How can an antibody grip a surface where acidic side chains lie among small hydrophobic groups, hydroxyls and exposed backbone? That is the problem posed by the strands and loops of this site on an Hsp20/alpha crystallin family protein. The structures here are computed rather than measured, and so is every reported gain, loss or lack of change.

Target sequence: MTSKTHLTESDPLVRRYDYGDAVIVAADLGVDDDRVAVDVVQDTAIVTRDDSPTDQYELPVPDGDSTRAFINNGVVTVEVSR

Starting antibody Fv: VH: QVQLQESGAEVMKPGASVKISCKATGYDFTRSVIEWMKQRPGGGLEYIGEIKPKSGETYYNEKFKGKATFTADTSSNTAYMQLSSLTSEDSAVYYCARDFNADIYWGQGTTLTVSS VL: DIELTQSPATLSVTPGDSVSLSCRASQSIRFYLHWYQQKSHEPPRLLIKYASKLMSGIPSRFSGSGSGTDFTLSINSVETEDFGMYFCGQAYYYPITFGGGTKLEIK

Predicted structure:
């Protein structure tokens, strides 16, 4: 049994924007900006919150040459560059 | 710098109880899970369970329900594991570990010897 | 419970050799597989999280690969400090479980 919450692009709180040389995936998680960690592994961004450090969100993201993630006003944003 | 300091080695008789402490420094104790592991001679590792220090929420591996009890004291940044009704099968090294997003730091271990 | 099977049980090598250690899960754990090193009289030390992410401070000669059920820890050009026990652990299913370990020893 897994404790991971899997988000999809069909989730109304998830948006994906494809700009050709970059893809932006954003998820409005309503979390405190400085209380999360984001790791990108393969095709998944793993978002960990401090009130659930072993319960994680998974956000599908494409592979790319470089990846950066940040959070602002409770919205986790993952930018994948080709 | 994350540090977990466990209490010292214990020698106990069968039937007794023991309480092992795990004092955390170098991070926000309320933002991580404390996991507990058992390593018997021969090297095998077993997960006992975990506690979320902020809420007091626990999870116990079914194998250790009734054996292990976790508590945490956020005022002293210390997690505790009590082992009850000790037998020789409880002789092992016990580790606490801080887990946040798989960034896992292990304490130095507490050796427990149970003998008559 | 997820069973993790590590092989070989013992690997005897000379410094400078490159080696691969195997960990197989009884069912898919996706990429939630972590690798630990344990030297004599020390606690385990996390080397790699999520199958392939090298932890800060771990030499680049260590790498991890795999997903699903089959995972590999690779050490390129083993150094004398690398001898010891290596464990895999999974955190996809409760309870968390560990492999039986691979001993890396000097030939």
């Amino acid at each position: 049994m897994t404790s991971k919450t899997h988000l999809t692009e069909s989730d109304p709180l998830v948006r994906r924007y494809d700009y050709g040389d970059a893809v932006i995936v954003a998820a409005d998680l309503g979390v405190d900006d400085d209380r999360v960690a984001v790791d990108v592994v393969q095709d998944t961004a793993i978002v960990t919150r401090d009130d659930s450090p072993t319960d994680q969100y998974e956000l599908p993201v494409p592979d790319g040459d470089s990846t950066r993630a940040f959070i602002n006003n409770g919205v986790v944003t993952v930018e994948v560059s080709r | 710098q994350v540090q977990l300091q466990e209490s010292g080695a214990e020698v106990m008789k069968p039937g007794a109880s023991v309480k092992i402490s795990c004092k955390a420094t170098g991070y926000d104790f309320t933002r991580s899970v404390i996991e507990w592991m058992k390593q018997r001679p021969g090297g095998g590792l077993e997960y006992i369970g975990e506690i979320k220090p902020k809420s007091g929420e626990t999870y116990y591996n079914e194998k250790f329900k009734g054996k292990a009890t976790f508590t945490a004291d956020t005022s002293s940044n210390t997690a505790y594991m009590q082992l009850s009704s000790l037998t020789s099968e409880d002789s092992a090294v016990y580790y606490c570990a801080r887990d946040f997003n798989a960034d896992i730091y292990w304490g130095q271990g507490t050796t427990l010897t149970v003998s008559s | 419970d997820i069973e993790l099977t590590q092989s070989p049980a013992t690997l005897s090598v000379t410094p400078g050799d490159s080696v691969s250690l195997s960990c197989r899960a009884s069912q898919s754990i996706r990429f939630y597989l972590h690798w630990y090193q344990q030297k004599s009289h020390e606690p385990p030390r996390l080397l790699i999280k999520y199958a392939s992410k090298l932890m800060s401070g771990i030499p680049s000669r260590f790498s991890g690969s795999g997903s699903g059920t089959d995972f590999t820890l690779s050490i390129n050009s083993v150094e004398t400090e690398d001898f010891g026990m290596y464990f895999c652990g999974q955190a996809y299913y409760y309870p968390i479980t560990f492999g039986g370990g691979t001993k890396l020893e000097i030939k």

Numbering runs sequentially along each chain. Each candidate is made from, and compared with, the baseline, meaning the best design so far.

Problem: Light R30 forms a salt bridge with target E58, and light F31 rests on target V41, Q42, T44 and I46. Is a candidate with light R30N and F31T likely to gain or lose affinity?

Solution: It is predicted to lose a great deal. No reliable bound structure emerges, so new contacts are unknown. Giving up a charge pair and a broad aromatic face together is a plausible cause.

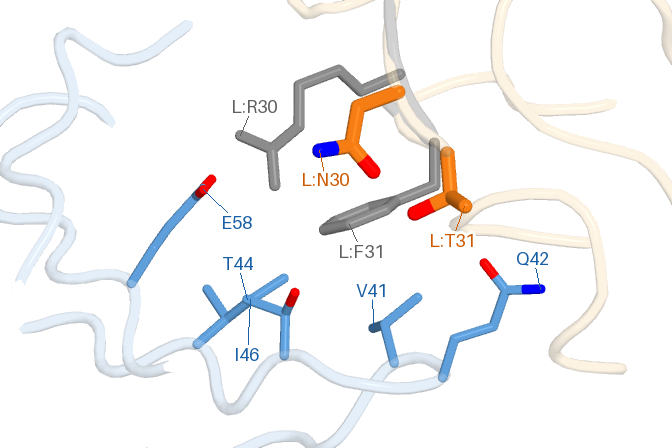
Light R30N and F31T near target V41, Q42, T44, I46 and E58, with old side chains gray, new ones orange and target residues blue. Each close-up shows one of several predicted models, with close polar atoms joined by dashes; a bond that most other predictions lack is treated as absent in the text.

Problem: Heavy S32 grazes target P53. Heavy N101 lies against target A37 and T48 and hydrogen-bonds to D39, T48 and Q56. Are heavy S32A and N101Y favourable or unfavourable for binding?

Solution: Favourable in the model, and this becomes the baseline. Heavy Y101 covers target V36, A37, T48, R49 and D50 and hydrogen-bonds to the backbone of R35 and V36, while heavy A32 only brushes target D50. A ring with a polar tip seems suited to this patch, though neither mutation is tested alone.

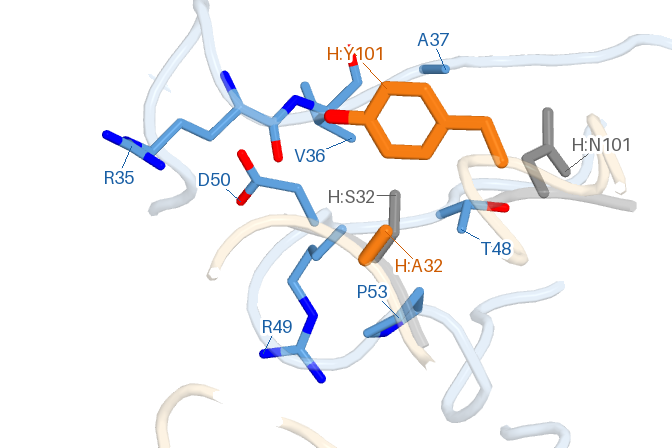
Heavy S32A and N101Y near target R35, V36, A37, T48, R49, D50 and P53.

Problem: Heavy Y101 holds that patch, while light Y32 contacts target K4 and I46 and hydrogen-bonds to E58. What is the net effect of heavy Y101D with light Y32N?

Solution: A large predicted loss in binding. Heavy D101 keeps target A37 and T48 but sits near the like charge of D39, and light N32 scarcely reaches target K4. Repulsion and lost aromatic packing probably both contribute.

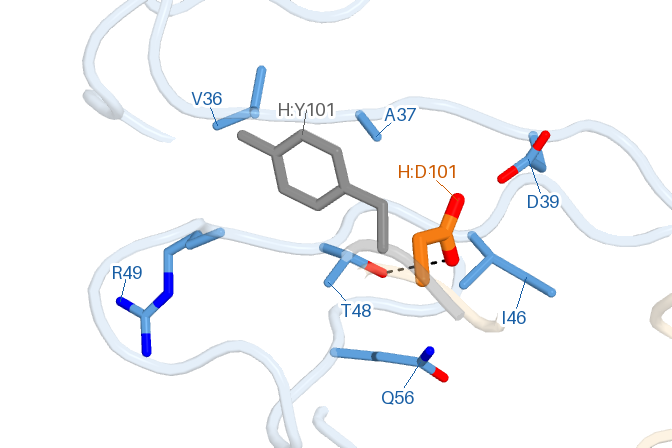
Heavy Y101D near target V36, A37, D39, I46, T48, R49 and Q56.

Problem: Light Y32 hydrogen-bonds to target E58, and light Y93 leans on target M1 and T2. Is binding preserved, improved or reduced following light Y32F and Y93W?

Solution: Sharply reduced, by prediction, with no dependable model of the complex. Phenylalanine lacks the hydroxyl that can bond to target E58, and tryptophan may crowd the target's N-terminus; either could be responsible.

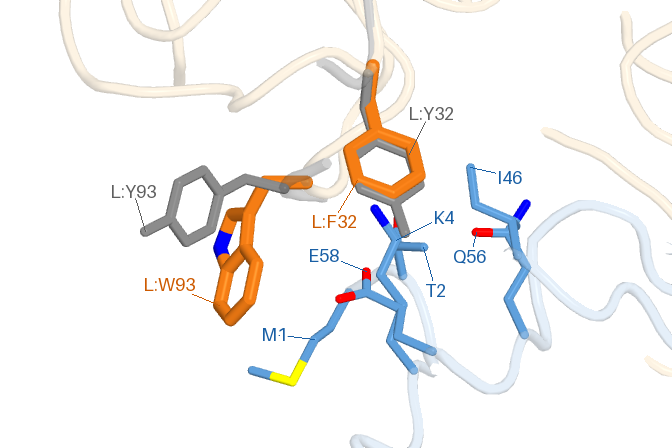
Light Y32F and Y93W near target M1, T2, K4, I46, Q56 and E58.

Problem: Heavy A32 brushes target D50. Light Y50 lies over target D39, V41 and I46 and hydrogen-bonds to Q56. Should heavy A32L with light Y50W gain or lose affinity?

Solution: A heavy loss is expected. The model cannot place the antibody with confidence, so contacts offer no explanation. Both replacements are bulkier and may not fit.

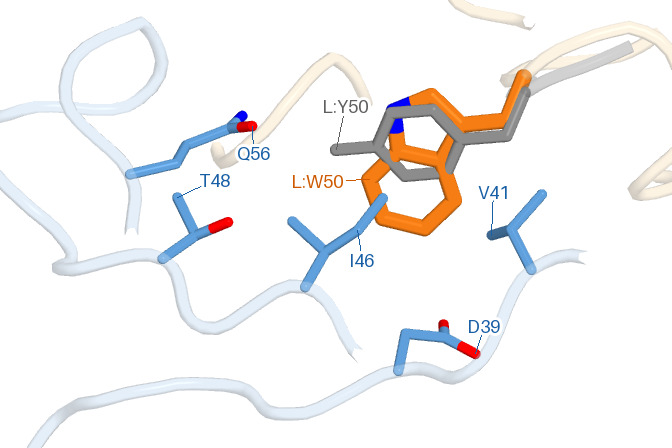
Light Y50W near target D39, V41, I46, T48 and Q56.

Problem: Heavy R31 pairs with target D50, touches R35 and hydrogen-bonds to the backbone of D34. Heavy Y101 covers the neighbouring patch. Are heavy R31S and Y101R favourable or unfavourable?

Solution: Strongly unfavourable, as computed. Heavy R101 takes over the salt bridge to target D50 and contacts A37 and T48, but heavy S31 only skims the target. Relocating the charge pair apparently cannot repay the lost packing and backbone bonds.

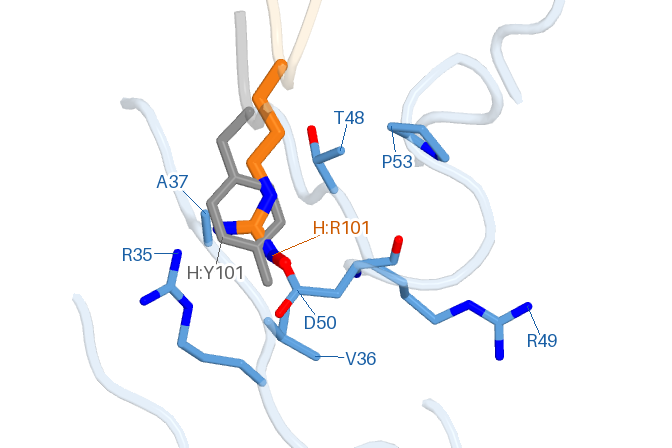
Heavy Y101R near target R35, V36, A37, T48, R49, D50 and P53.

Problem: Light R30 bonds to target T44 and E58. Light Y94 contacts and hydrogen-bonds to target T54, and its backbone pairs with that of M1. What is the net effect of light R30K with Y94D?

Solution: A predicted net gain, and the candidate becomes the baseline. Light K30 keeps the salt bridge to target E58. Light D94 nestles against target M1 and T2, hydrogen-bonding to both backbone and side chain of T2, while heavy E50 and Y59 now engage target M1. A better-anchored N-terminus is the likely reason, though the lysine may share the credit.

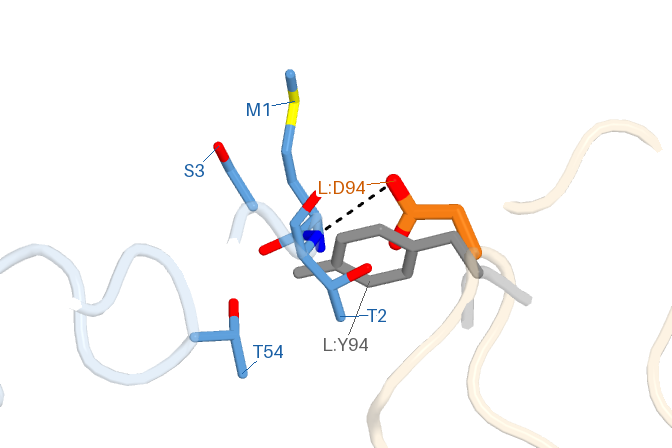
Light Y94D near target M1, T2, S3 and T54.

Problem: Heavy A102 hardly meets target P53, and light Y93 now only grazes target T2. Is binding preserved, improved or reduced following heavy A102R and light Y93S?

Solution: Improved in the prediction, so both mutations join the baseline. Heavy R102 lies along target P53 and T54, while light S93 remains marginal. Arginine forms no salt bridge here, so its reach may be what helps, although the serine's contribution is not separated.

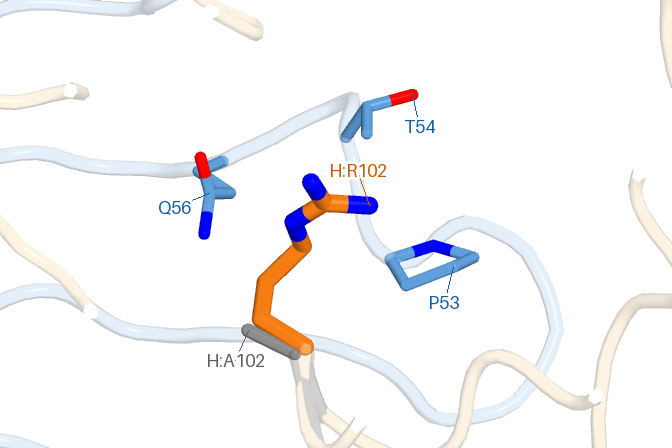
Heavy A102R near target P53, T54 and Q56.

Problem: Light Y50 spans target D39, V41 and I46 and bonds to Q56, while light S93 skims target T2. Is light Y50N with S93Y likely to gain or lose affinity?

Solution: A large loss is predicted. Light N50 retains only target V41, and the restored light Y93 adds no real contact. Asparagine is probably too short to cover the hydrophobic patch and reach target Q56.

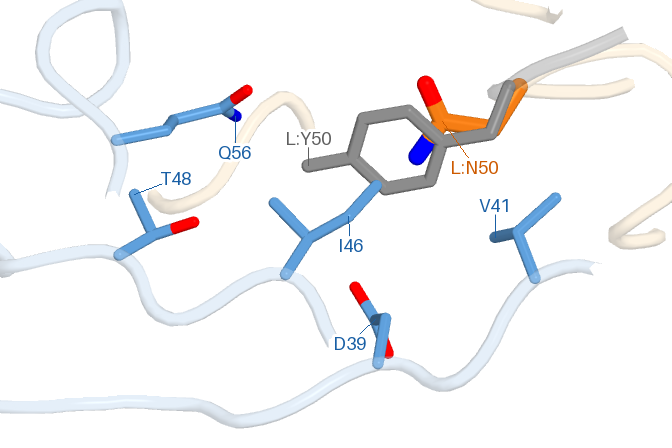
Light Y50N near target D39, V41, I46, T48 and Q56.

Problem: Heavy R102 lies along target P53 and T54, and light Y92 rests on target K4. Are heavy R102I and light Y92R favourable or unfavourable?

Solution: Unfavourable in the model. Heavy I102 keeps target P53 but misses T54. Light R92 still meets target K4, though it brings a positive charge to a lysine. Either the shorter reach or that pairing could account for the decline.

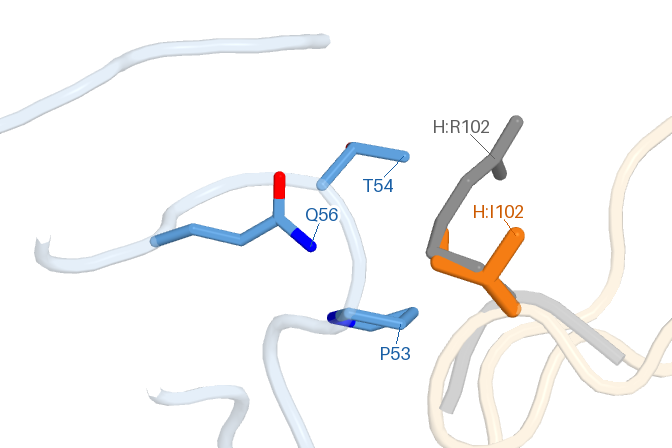
Heavy R102I near target P53, T54 and Q56.

Problem: Heavy D99 touches target P53, and light F31 covers target V41, Q42, T44 and I46. What is the net effect of heavy D99F with light F31H?

Solution: A large computed loss. Heavy F99 adds target T54, but light H31 drops target Q42, and heavy R31 loses its bonds to target D34 and D50. The new bulk may disturb nearby loops, and histidine may be too polar for the valine and isoleucine beneath it.

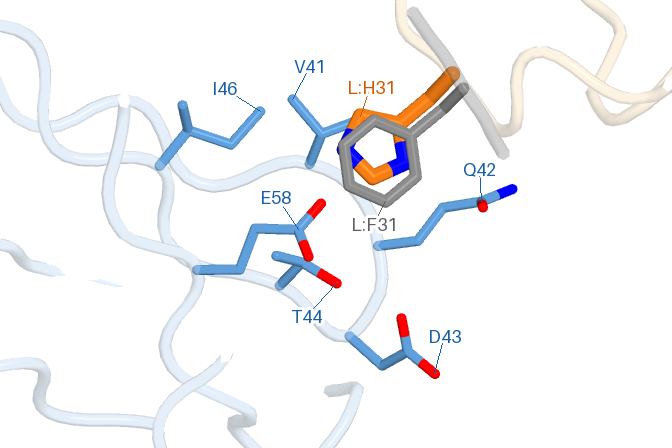
Light F31H near target V41, Q42, D43, T44, I46 and E58.

Problem: Light S52 grazes target V41, and the backbone of light A91 hydrogen-bonds to target K4. Is binding preserved, improved or reduced following light S52H and A91L?

Solution: Reduced, according to the model. Light H52 reaches target Q42 and light L91 keeps the backbone bond, but heavy E50 and Y59 release target M1, and heavy R102 comes near the like charge of target K4. The leucine may unsettle the fit around the N-terminus.

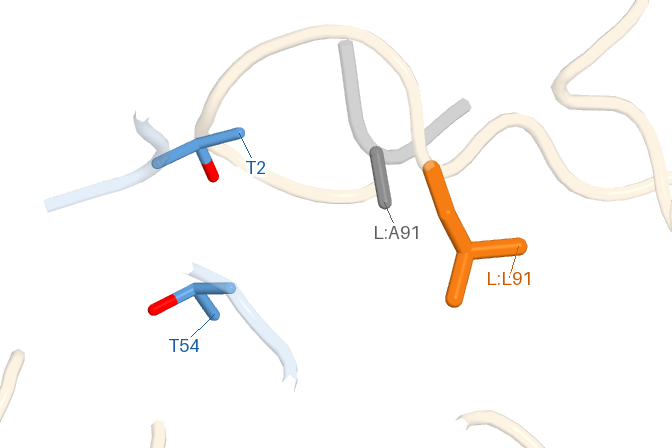
Light A91L near target T2 and T54.

Problem: Heavy Y101 bonds to the backbone of target R35 and V36, and light D94 holds target M1 and T2. Should heavy Y101H with light D94F gain or lose affinity?

Solution: A steep loss is expected. Heavy H101 keeps most of the packing but bonds to target T48 and D50 instead. Light F94 touches target M1 and T2 without hydrogen bonds. This suggests that covering these patches is insufficient without the particular polar contacts.

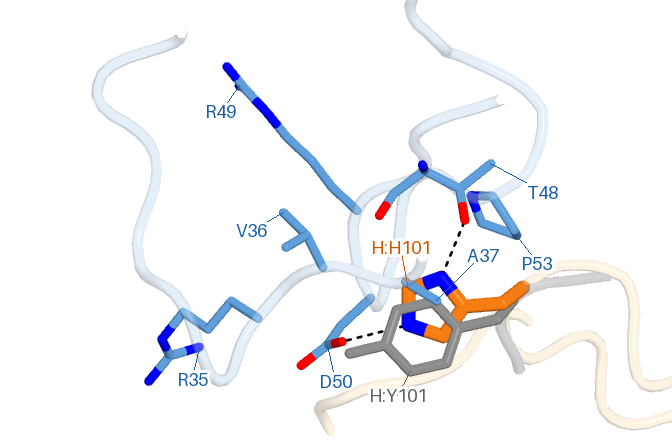
Heavy Y101H near target R35, V36, A37, T48, R49, D50 and P53.

Problem: Heavy D99 touches target P53, and heavy Y101 stretches from target R35 to D50. Are heavy D99E and Y101V favourable or unfavourable?

Solution: Unfavourable, as computed. Heavy E99 stays on target P53, though heavy R102 slips off it. Heavy V101 contacts target V36, A37, R49 and D50 but makes no hydrogen bonds, so it probably does only part of tyrosine's job.

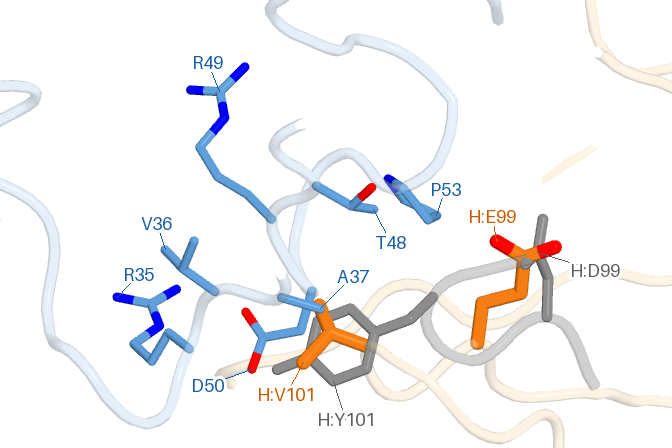
Heavy D99E and Y101V near target R35, V36, A37, T48, R49, D50 and P53.

Problem: Heavy Y101 packs against target T48 and R49 among others, and heavy R102 against target P53 and T54. What is the net effect of heavy Y101R with R102F?

Solution: A large predicted loss. Heavy R101 pairs with target D50 and bonds to the backbone of D34 and V36, yet leaves T48 and R49. Heavy F102 keeps only target T54. The new polar bonds seem unable to offset thinner packing at both positions.

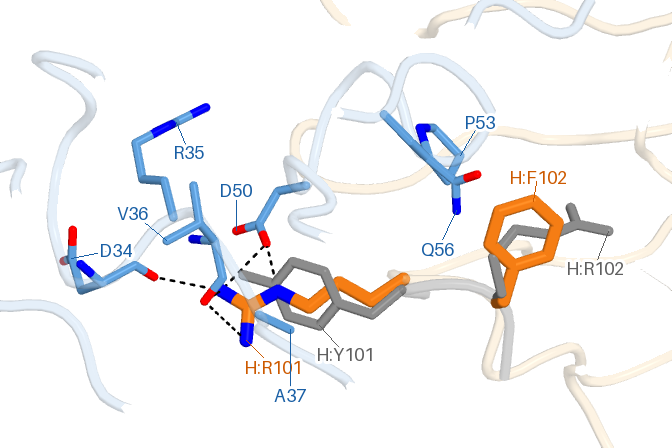
Heavy Y101R and R102F near target D34, R35, V36, A37, D50, P53 and Q56.

Problem: Heavy Y101 covers its strand patch, and light D94 hydrogen-bonds to target T2. Is binding preserved, improved or reduced following heavy Y101R and light D94Y?

Solution: Reduced in the prediction. Heavy R101 again pairs with target D50 while giving up T48 and R49, and light Y94 turns to target T54, abandoning M1 and T2. Both losses plausibly matter, though arginine at heavy 101 is never tested alone.

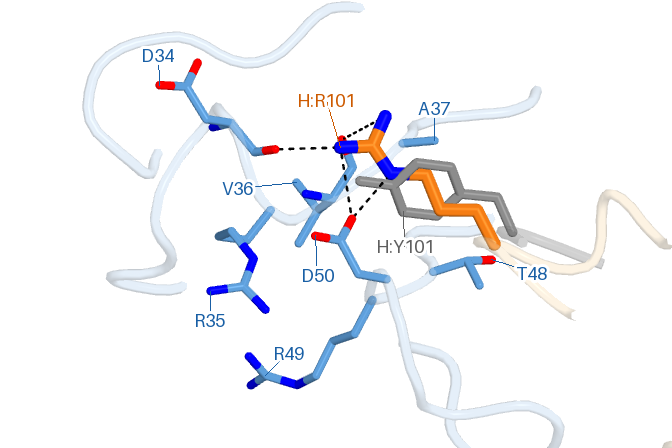
Heavy Y101R near target D34, R35, V36, A37, T48, R49 and D50.

The best design carries heavy S32A, N101Y and A102R with light R30K, Y93S and Y94D. Its interface is modelled with confidence, and it is predicted to bind far better than the start.

Final sequence: VH: QVQLQESGAEVMKPGASVKISCKATGYDFTRAVIEWMKQRPGGGLEYIGEIKPKSGETYYNEKFKGKATFTADTSSNTAYMQLSSLTSEDSAVYYCARDFYRDIYWGQGTTLTVSS VL: DIELTQSPATLSVTPGDSVSLSCRASQSIKFYLHWYQQKSHEPPRLLIKYASKLMSGIPSRFSGSGSGTDFTLSINSVETEDFGMYFCGQAYSDPITFGGGTKLEIK

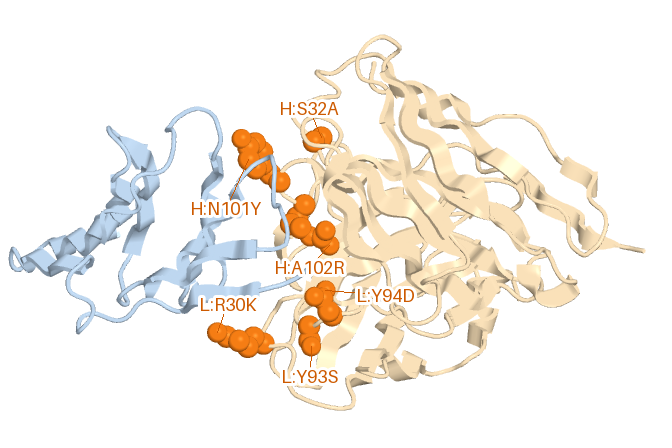
The whole final complex, with the target pale blue, the binder pale orange and side chains that differ from the start as orange spheres.

What does this target want from a binder? Since mutations come in pairs, the preferences are inferred. The predictions favour aromatic faces on its strands: tyrosine at heavy 101 to cover target A37 and T48 and bond to exposed backbone, phenylalanine at light 31 over target V41 and I46, and tyrosines at light 32 and 50 to reach target E58 and Q56. They favour aspartate at light 94 for target T2, and a long arginine at heavy 102 along target P53 and T54. Positive residues meet the target's acids: heavy R31 at D50, light K30 at E58, and light K49 and K53 at D39.

The predictions argue against shrinking those aromatics, removing their hydroxyls, placing an acid near target D39, or trading broad packing for a salt bridge. Candidates with extra bulk at heavy 32 or 99, or at light 50, 91 or 93, also fare worse.